How can a small protein cover exposed aromatic rings and glycine-rich loops while also satisfying the charged side chains among them? That is the problem at this site on adenosylcobinamide-phosphate guanylyltransferase from Halobacillus, approached here with a 67-residue helical minibinder.

The target sequence is: MEFVTGGAYNGKGKWVEEEWIDRHQEYTWINVKTQEAVLPDTNQLVLENIEFISKETEEGWAWLEPFITWENQHPQRRLLLIGTDMTKGMVPLEKSDRIWRDRTGFLYQMVMEEAEHAYVVWFGIAEQLK

The starting binder is: SVSEEELQKEFEKYIEAIKEPLRGMGPEEKLEYAKEMLKKYVSPELREEIEKMVEDQYETYQYYSNQ

Predicted structure:
């Protein structure tokens, strides 16, 4: 699996769409914030806004496991996770936003450990971390 | 005061304007250039807030690159 992170509004989605996706093949793009995520019938899956998994559950890795398993079942399958970094700025005043930030931090640590490749996008440019 | 949505739109516009010269620069050079170009691309009333967002981009990069 591959992971793309960075600050809000800095071109993460655009980079993935233009640079990561193999445009010679079909792909599925799911916005986790607004859509129910299901296993695709295409070989390329993008899950966008994965920080919103952490808003609903503290079991964010368990939520991802079916998709990780799906990718591992066939060598042609490619999973990309996009998540906005929430570690910058002031500590949120609302308790629910603090919980969300902390949950997202733990999820991203696990995602980063499992990723074969990971990127940070800043100033609209992807930098490979691993 | 400037709305969060308006600020986000101006930041995206700014990043697109400066993105191509940044390719090939090291991390510190990218930050310096992005701060220097504010006078050219960003109106005076938005510069301080856009500069903070620029600095946040660098801090995010440092966080993940040092893990």
């Amino acid at each position: 699996m591959e992971f793309v992170t960075g600050g809000a509004y800095n071109g993460k989605g655009k980079w993935v769409e233009e640079e990561w996706i193999d445009r010679h093949q079909e792909y599925t793009w799911i916005n986790v914030k607004t859509q129910e995520a299901v296993l695709p019938d295409t070989n390329q899956l993008v899950l966008e806004n994965i920080e919103f998994i952490s808003k609903e559950t503290e079991e964010g890795w368990a939520w991802l496991e079916p998709f990780i398993t799906w990718e591992n079942q066939h060598p042609q399958r490619r999973l990309l996770l996009i998540g906005t970094d929430m570690t910058k700025g002031m500590v949120p005043l609302e308790k629910s936003d603090r919980i969300w930030r902390d949950r997202t931090g733990f999820l991203y640590q696990m995602v980063m450990e499992e990723a074969e490749h990971a990127y940070v996008v800043w100033f609209g440019i992807a930098e490979q971390l691993k | 005061s400037v709305s969060e949505e308006e600020l986000q739109k101006e930041f995206e516009k700014y990043i697109e304007a400066i993105k191509e010269p940044l390719r090939g620069m090291g991390p510190e050079e990218k930050l310096e250039y992005a701060k220097e170009m504010l006078k050219k691309y960003v109106s005076p009333e938005l510069r301080e807030e856009i500069e903070k967002m620029v600095e946040d981009q660098y801090e995010t990069y440092q966080y993940y690159s040092n893990q």

Every structure and outcome below reflects how a computational model sees the interface, and none is a laboratory measurement. Each variant makes substitutions in the best binder so far, called the reference, and is compared with it.

What do Glu16Tyr, Lys19Met and Lys30Tyr do together? In the starting binder, Glu16 pairs with target Lys14, Lys19 lies against target Gly124 and Ile125, and Lys30 meets target Trp122 and Phe123 while pairing with Glu127.

They are predicted to impair binding greatly, and the binder can no longer be placed reliably. Removing two salt bridges is a plausible cause, though the three effects cannot be separated.

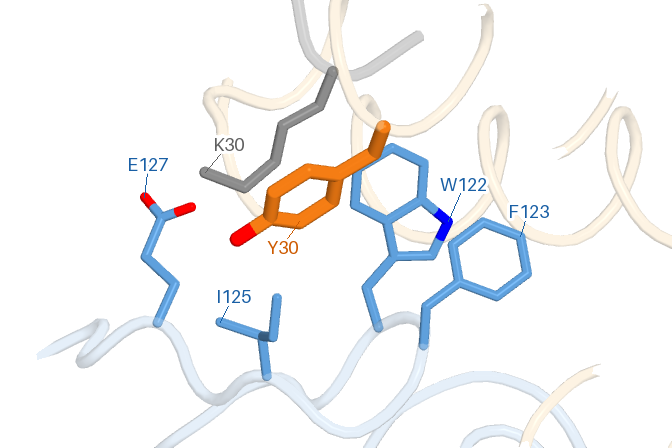
Lys30Tyr is shown with target Trp122, Phe123 and Glu127, with the old side chain gray, the new one orange and the target blue. Each close-up shows one of several predicted models, with close polar atoms joined by dashes; the description keeps to bonds found in a majority of the models.

How does the binder respond to Ala34Val, Gln57Tyr and Tyr61Ile? Ala34 and Gln57 touch target Phe123, Gln57 also hydrogen-bonds to target Asn10, and Tyr61 rests against target Trp122 and Glu127.

It is far less likely to bind, by the model, which finds no dependable arrangement. Larger side chains may crowd target Phe123, while isoleucine may not replace the broad tyrosine ring.

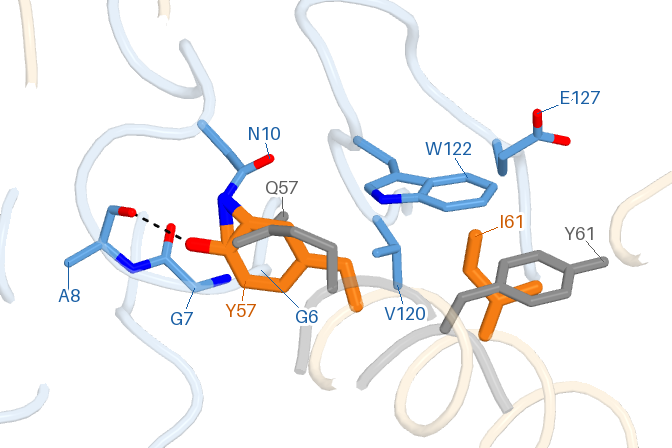
Gln57Tyr and Tyr61Ile appear with target Asn10, Val120, Trp122 and Glu127.

What about Thr60Ile alone? This third-helix threonine contacts target Gly6, Asp85 and Lys88, and hydrogen-bonds to the aspartate.

The substitution is predicted to improve binding and enters the reference. Isoleucine keeps the same neighbours without the hydrogen bond. Binder Phe11 and Ile15 now reach target Asn10, while binder Lys30 leaves target Phe123. Nonpolar bulk seems to suit this spot better than a hydroxyl does.

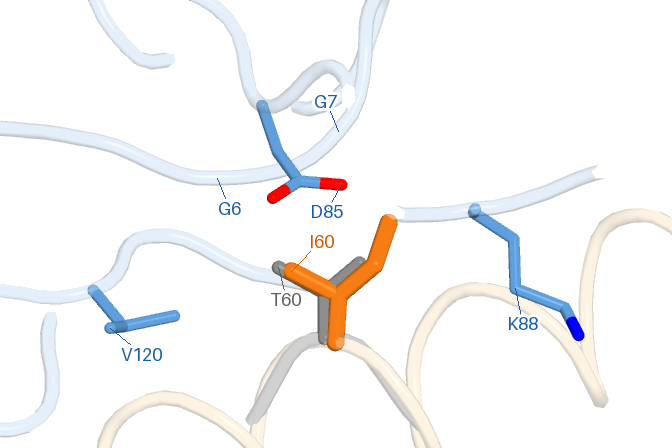
Thr60Ile is drawn among target Gly6, Gly7, Asp85, Lys88 and Val120.

What follows from Tyr63Glu, which replaces a third-helix ring that only grazes target Thr87?

By the model, this variant is less likely to bind. Glu63 forms a salt bridge with target Lys88, but binder Ile60 loses target Gly6. Placing another acid in the vicinity of target Asp85 may cost more than the new pair returns.

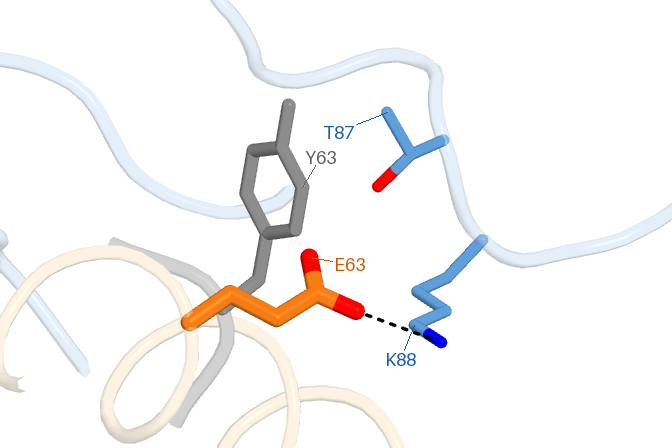
Tyr63Glu is shown beside target Thr87 and Lys88.

How do Gln57Glu, Ile60Thr and Tyr63Lys fare? Gln57 hydrogen-bonds to target Asn10 and touches Trp122 and Phe123, Ile60 covers target Gly6, Asp85 and Lys88, and Tyr63 brushes target Thr87.

Together they are predicted to impair binding severely. Glu57 pairs with target Lys88 and Lys63 with target Asp85, yet Thr60 does not reach Lys88, and binder Phe11 and Ile15 lose target Asn10. Giving up isoleucine probably contributes, but the contacts do not explain so large a decline.

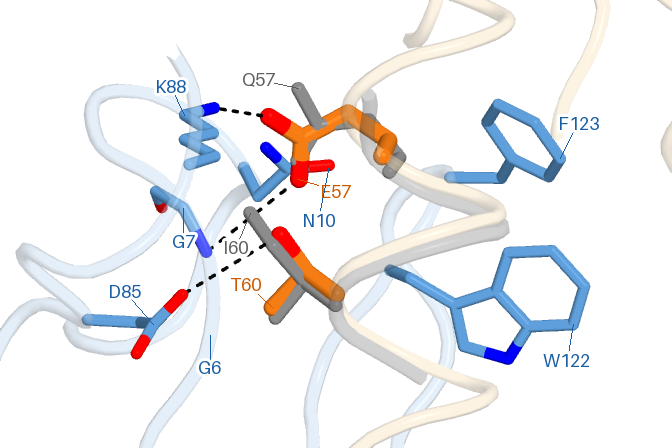
Gln57Glu and Ile60Thr appear with target Asn10, Asp85, Lys88 and Phe123.

What if Ile60Asp puts an acid where isoleucine meets target Gly6, Asp85 and Lys88?

Binding becomes much less likely, by the model, and no trustworthy complex emerges. Aspartate removes nonpolar surface and probably repels target Asp85, despite the lysine nearby.

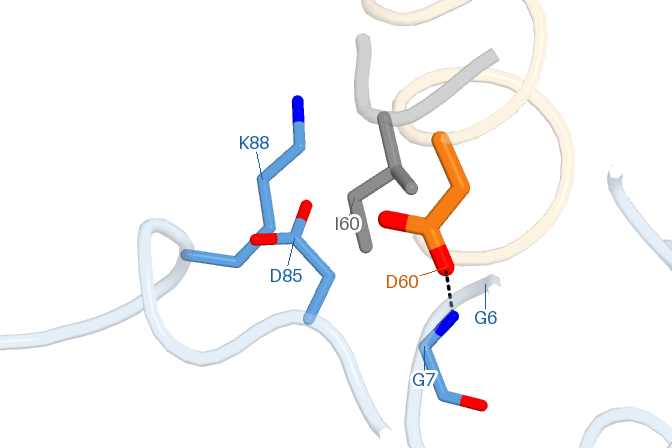
Ile60Asp is drawn with target Gly6, Gly7, Asp85 and Lys88.

Does Leu22Val, which shortens a first-helix side chain resting on target Phe123, make a difference?

Predicted binding is essentially unchanged, and the reference keeps leucine. Valine only skims the ring, while binder Lys30 regains contact with it. The other binder residues around that ring may make up the difference.

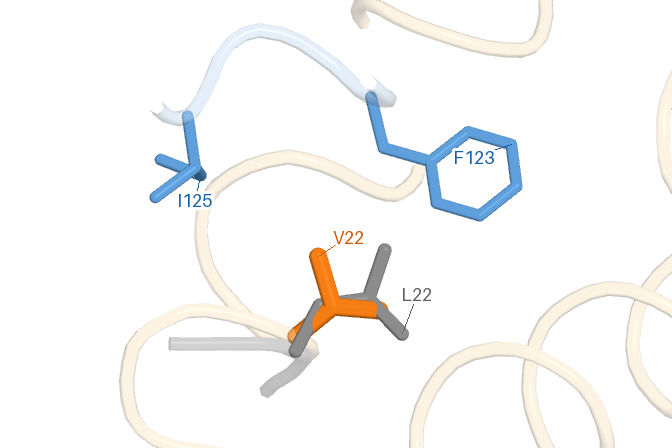
Leu22Val is shown near target Phe123 and Ile125.

What comes of Lys30Ala, Ile60Thr and Tyr63Phe? Lys30 lies along target Trp122 and pairs with Glu127, Ile60 meets target Gly6, Asp85 and Lys88, and Tyr63 just reaches target Thr87.

The combination is predicted to impair binding. Ala30 touches target Trp122 and Phe123, and Phe63 settles against target Thr87, but the salt bridge disappears and Thr60 misses target Lys88. Either loss could matter.

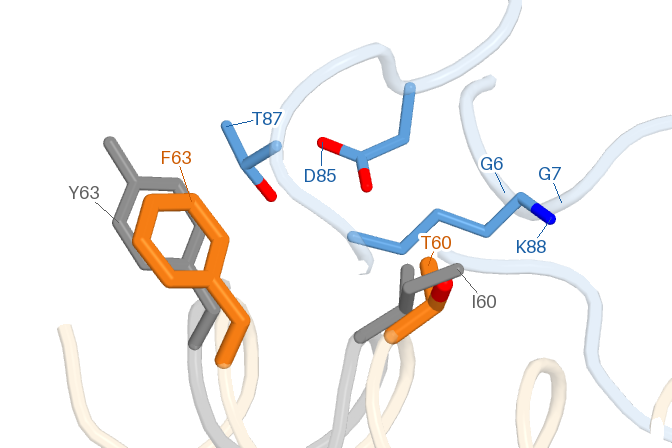
Ile60Thr and Tyr63Phe appear with target Gly6, Asp85, Thr87 and Lys88.

What happens when Glu12Tyr, Arg23Trp and Pro27Phe add aromatic rings? The original residues contact target Tyr9, Ile125 and Trp122, respectively.

The model finds this variant far less likely to bind and cannot settle on its position. The rings may be too bulky, and proline may help shape the start of the second helix, but neither explanation is tested alone.

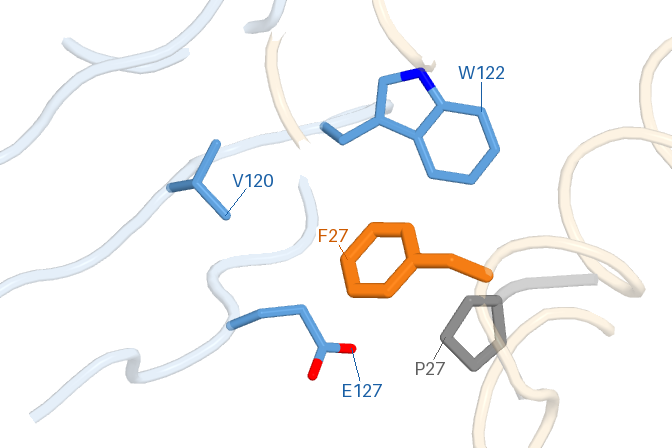
Pro27Phe is drawn beside target Val120, Trp122 and Glu127.

How do Gln8Phe, Tyr58Met and Ile60Arg affect the interface? Gln8 touches target Tyr9, Tyr58 touches target Trp122, and Ile60 sits against target Gly6, Asp85 and Lys88.

They are predicted to impair binding heavily, leaving the new contacts uncertain. A long, charged arginine may fit poorly beside target Lys88, although the other substitutions could share the blame.

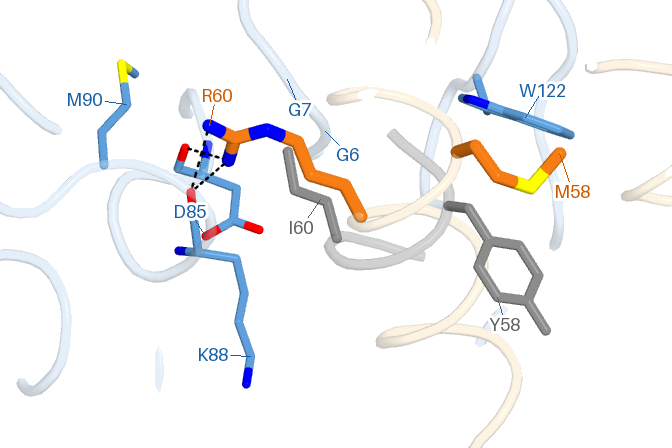
Ile60Arg and Tyr58Met are shown with target Asp85, Lys88, Met90 and Trp122.

And Phe11Arg, Glu59Tyr and Tyr64Arg? Phe11 contacts target Tyr9 and Asn10, Glu59 pairs with target Lys88, and Tyr64 lies against target Thr5 while hydrogen-bonding to Asp85.

This variant is much less likely to bind, by the model. Tyr59 spreads over target Thr87, Lys88 and Gly89 without the salt bridge, Arg11 retains only target Tyr9, and Arg64 makes glancing contact with target Asp85, Val120 and Leu129. Flexible arginines may be poor replacements for well-seated rings.

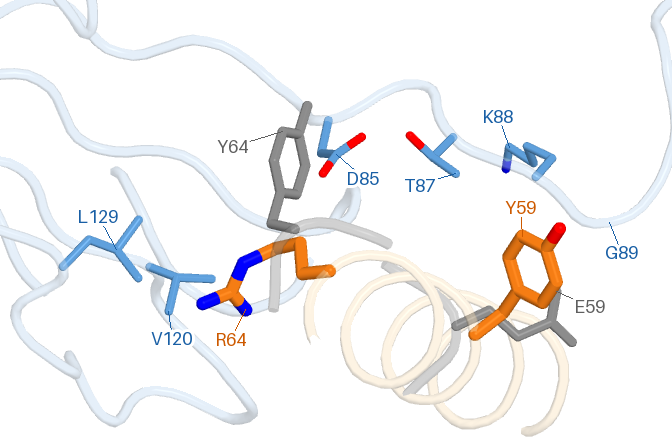
Tyr64Arg and Glu59Tyr appear with target Asp85, Thr87, Lys88 and Leu129, with the old binder overlaid on the new pose.

What is the effect of Ser43Pro, Lys52Val and Gln57Glu? Neither Ser43, in a loop, nor Lys52, in the third helix, contacts the target consistently, whereas Gln57 hydrogen-bonds to target Asn10 and touches Trp122 and Phe123.

The set is predicted to improve binding, and all three are carried forward. Glu57 keeps the bond to target Asn10 and adds one to the backbone of Phe123, although binder Lys30 loses its salt bridge. The backbone bond may help, or proline may stiffen the loop. Since Gln57Glu also appears in an earlier, much poorer variant, it cannot be credited alone.

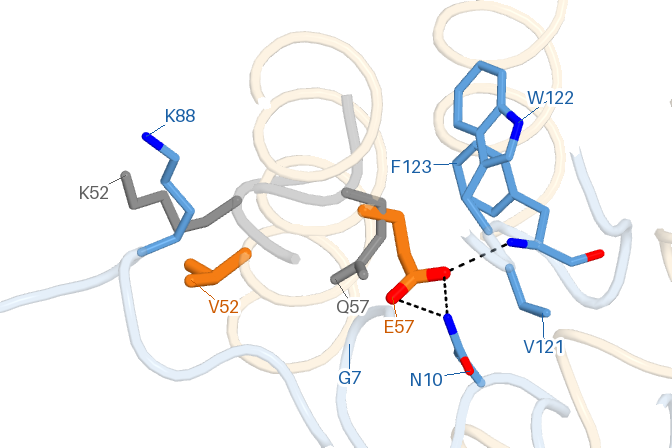
Gln57Glu and Lys52Val are drawn with target Asn10, Lys88, Trp122 and Phe123.

Where do Leu31Tyr, Tyr63Lys and Ser65Ala lead? In the reference, these positions make only faint contact with target Phe123, Lys88 and Leu129, respectively.

The variant is more likely to bind, by the model, and becomes the reference. Lys63 pairs with target Asp85, Tyr31 remains marginal, and Ala65 has no lasting contact. Salt bridges also return from binder Lys30 to target Glu127 and from binder Glu59 to target Lys88. Better charge matching is a reasonable explanation, though Lys63 is never tested alone and the same pairing does not rescue the earlier variant with Thr60.

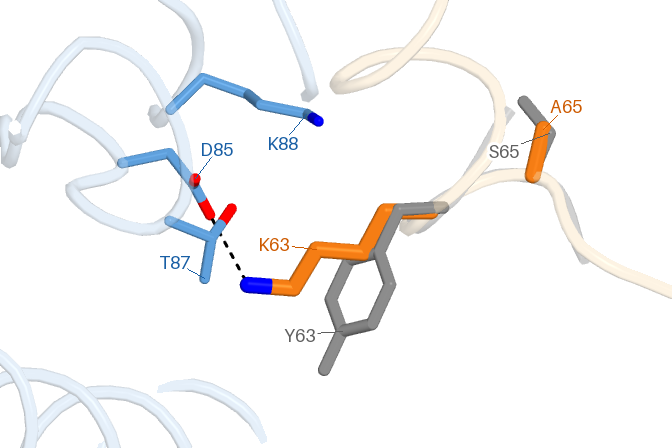
Tyr63Lys and Ser65Ala are shown with target Asp85, Thr87 and Lys88.

What do Glu12Leu, Pro27Asn and Glu59Asp change? Glu12 rests on target Tyr9 and Pro27 on target Trp122, while Glu59 pairs with target Lys88.

They are predicted to impair binding sharply. Leu12 only brushes target Tyr9, Asn10 and Gly11, Asn27 still meets target Trp122, and Asp59 falls out of regular contact. Binder Lys30 also loses its salt bridge. Aspartate may be too short to reach target Lys88, so conserving a charge need not conserve its interaction.

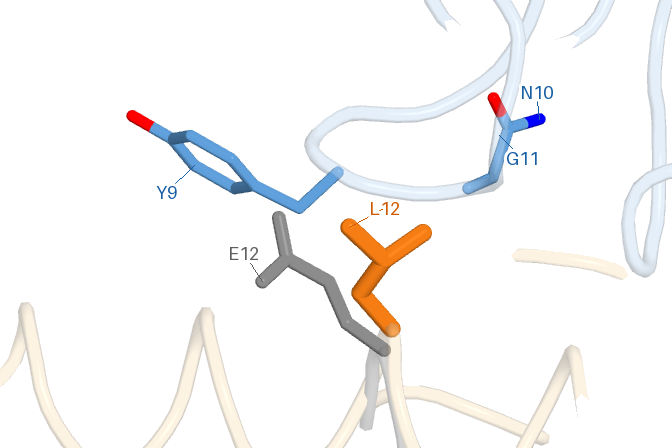
Glu12Leu appears beside target Tyr9, Asn10 and Gly11.

How does a variant with Glu12Asp, Lys30Gln and Tyr64Ser compare? Glu12 touches target Tyr9, and Lys30 meets target Trp122 and pairs with Glu127. Tyr64 now spans target Thr5, Met112, Val120 and Leu129 and hydrogen-bonds to Asp85.

By the model it is far less likely to bind, with no reliable placement. Serine cannot fill the space of tyrosine and glutamine cannot form a salt bridge, so several losses probably combine.

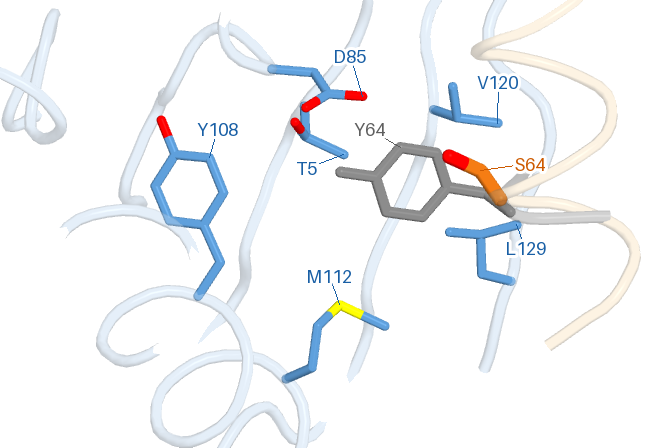
Tyr64Ser is drawn among target Thr5, Asp85, Tyr108, Met112, Val120 and Leu129.

What does Tyr61Ala do on its own, removing a third-helix ring that lies against target Trp122 and Glu127?

It is predicted to impair binding greatly. Alanine retains only target Trp122, binder Glu59 loses its salt bridge, and binder Tyr64 loses target Met112. The ring appears both to supply contact surface and to keep its helix seated.

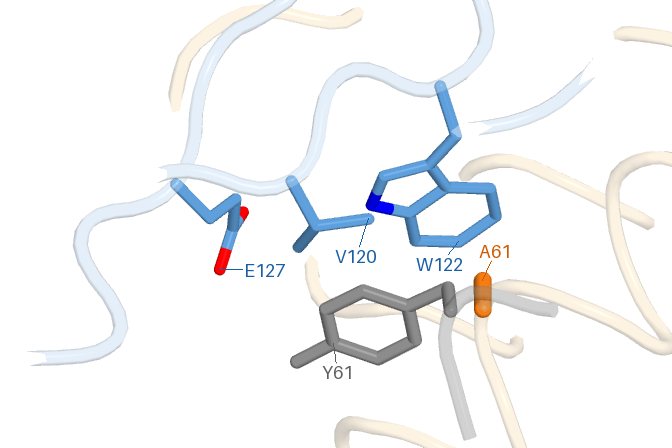
Tyr61Ala is shown with target Val120, Trp122 and Glu127.

What results from Gln8Pro, Tyr31Leu and Glu57Met? Gln8 hydrogen-bonds to target Tyr9, Tyr31 grazes target Phe123, and Glu57 hydrogen-bonds to target Asn10 and the Phe123 backbone.

Binding is much less likely, by the model. Pro8 makes no sustained contact, Leu31 skims target Trp122, and Met57 touches target Asn10 and Phe123 without hydrogen bonds. The lost polar contacts probably matter, and proline may also disturb the first helix.

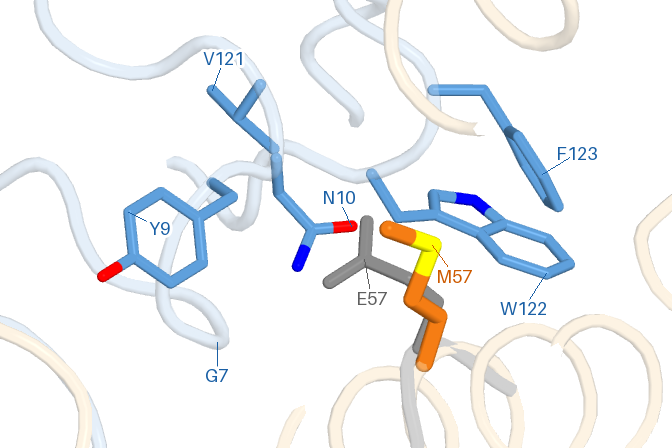
Glu57Met appears with target Tyr9, Asn10, Trp122 and Phe123.

Which design comes out best overall? It carries Leu31Tyr, Ser43Pro, Lys52Val, Gln57Glu, Thr60Ile, Tyr63Lys and Ser65Ala. The model is confident in its interface and finds it far more likely to bind than the starting binder.

Its sequence is: SVSEEELQKEFEKYIEAIKEPLRGMGPEEKYEYAKEMLKKYVPPELREEIEVMVEDEYEIYQKYANQ

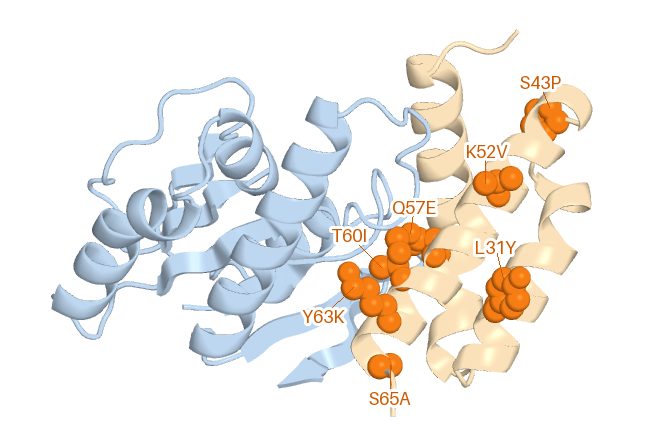
The whole final complex is shown with the target pale blue, the binder pale orange and side chains that differ from the start as orange spheres.

What, then, does this target want from a binder? The predictions favor a third helix that combines nonpolar bulk with well-placed polar groups. Single substitutions give the clearest support for isoleucine at position 60, against target Gly6, Asp85 and Lys88, and tyrosine at 61, against target Trp122 and Glu127. Combined substitutions suggest keeping Tyr64 for its ring and its bond to target Asp85, along with a hydrogen-bonding side chain at 57 facing target Asn10.

Around that core, the favored design matches binder Glu16, Lys30, Glu59 and Lys63 with target Lys14, Glu127, Lys88 and Asp85, respectively. Binder Gln8, Phe11 and Glu12 cover target Tyr9, binder Pro27 and Tyr58 meet target Trp122, and modest aliphatic side chains at binder positions 15, 22, 34 and 54 surround target Phe123.

The predictions disfavor an acid at binder position 60 or 63 and the loss of the ring at 61. Less directly, they argue against replacing Tyr64, shortening Glu59 or adding several bulky rings at once. A new salt bridge is not enough to improve predicted binding when nearby packing is lost along the way.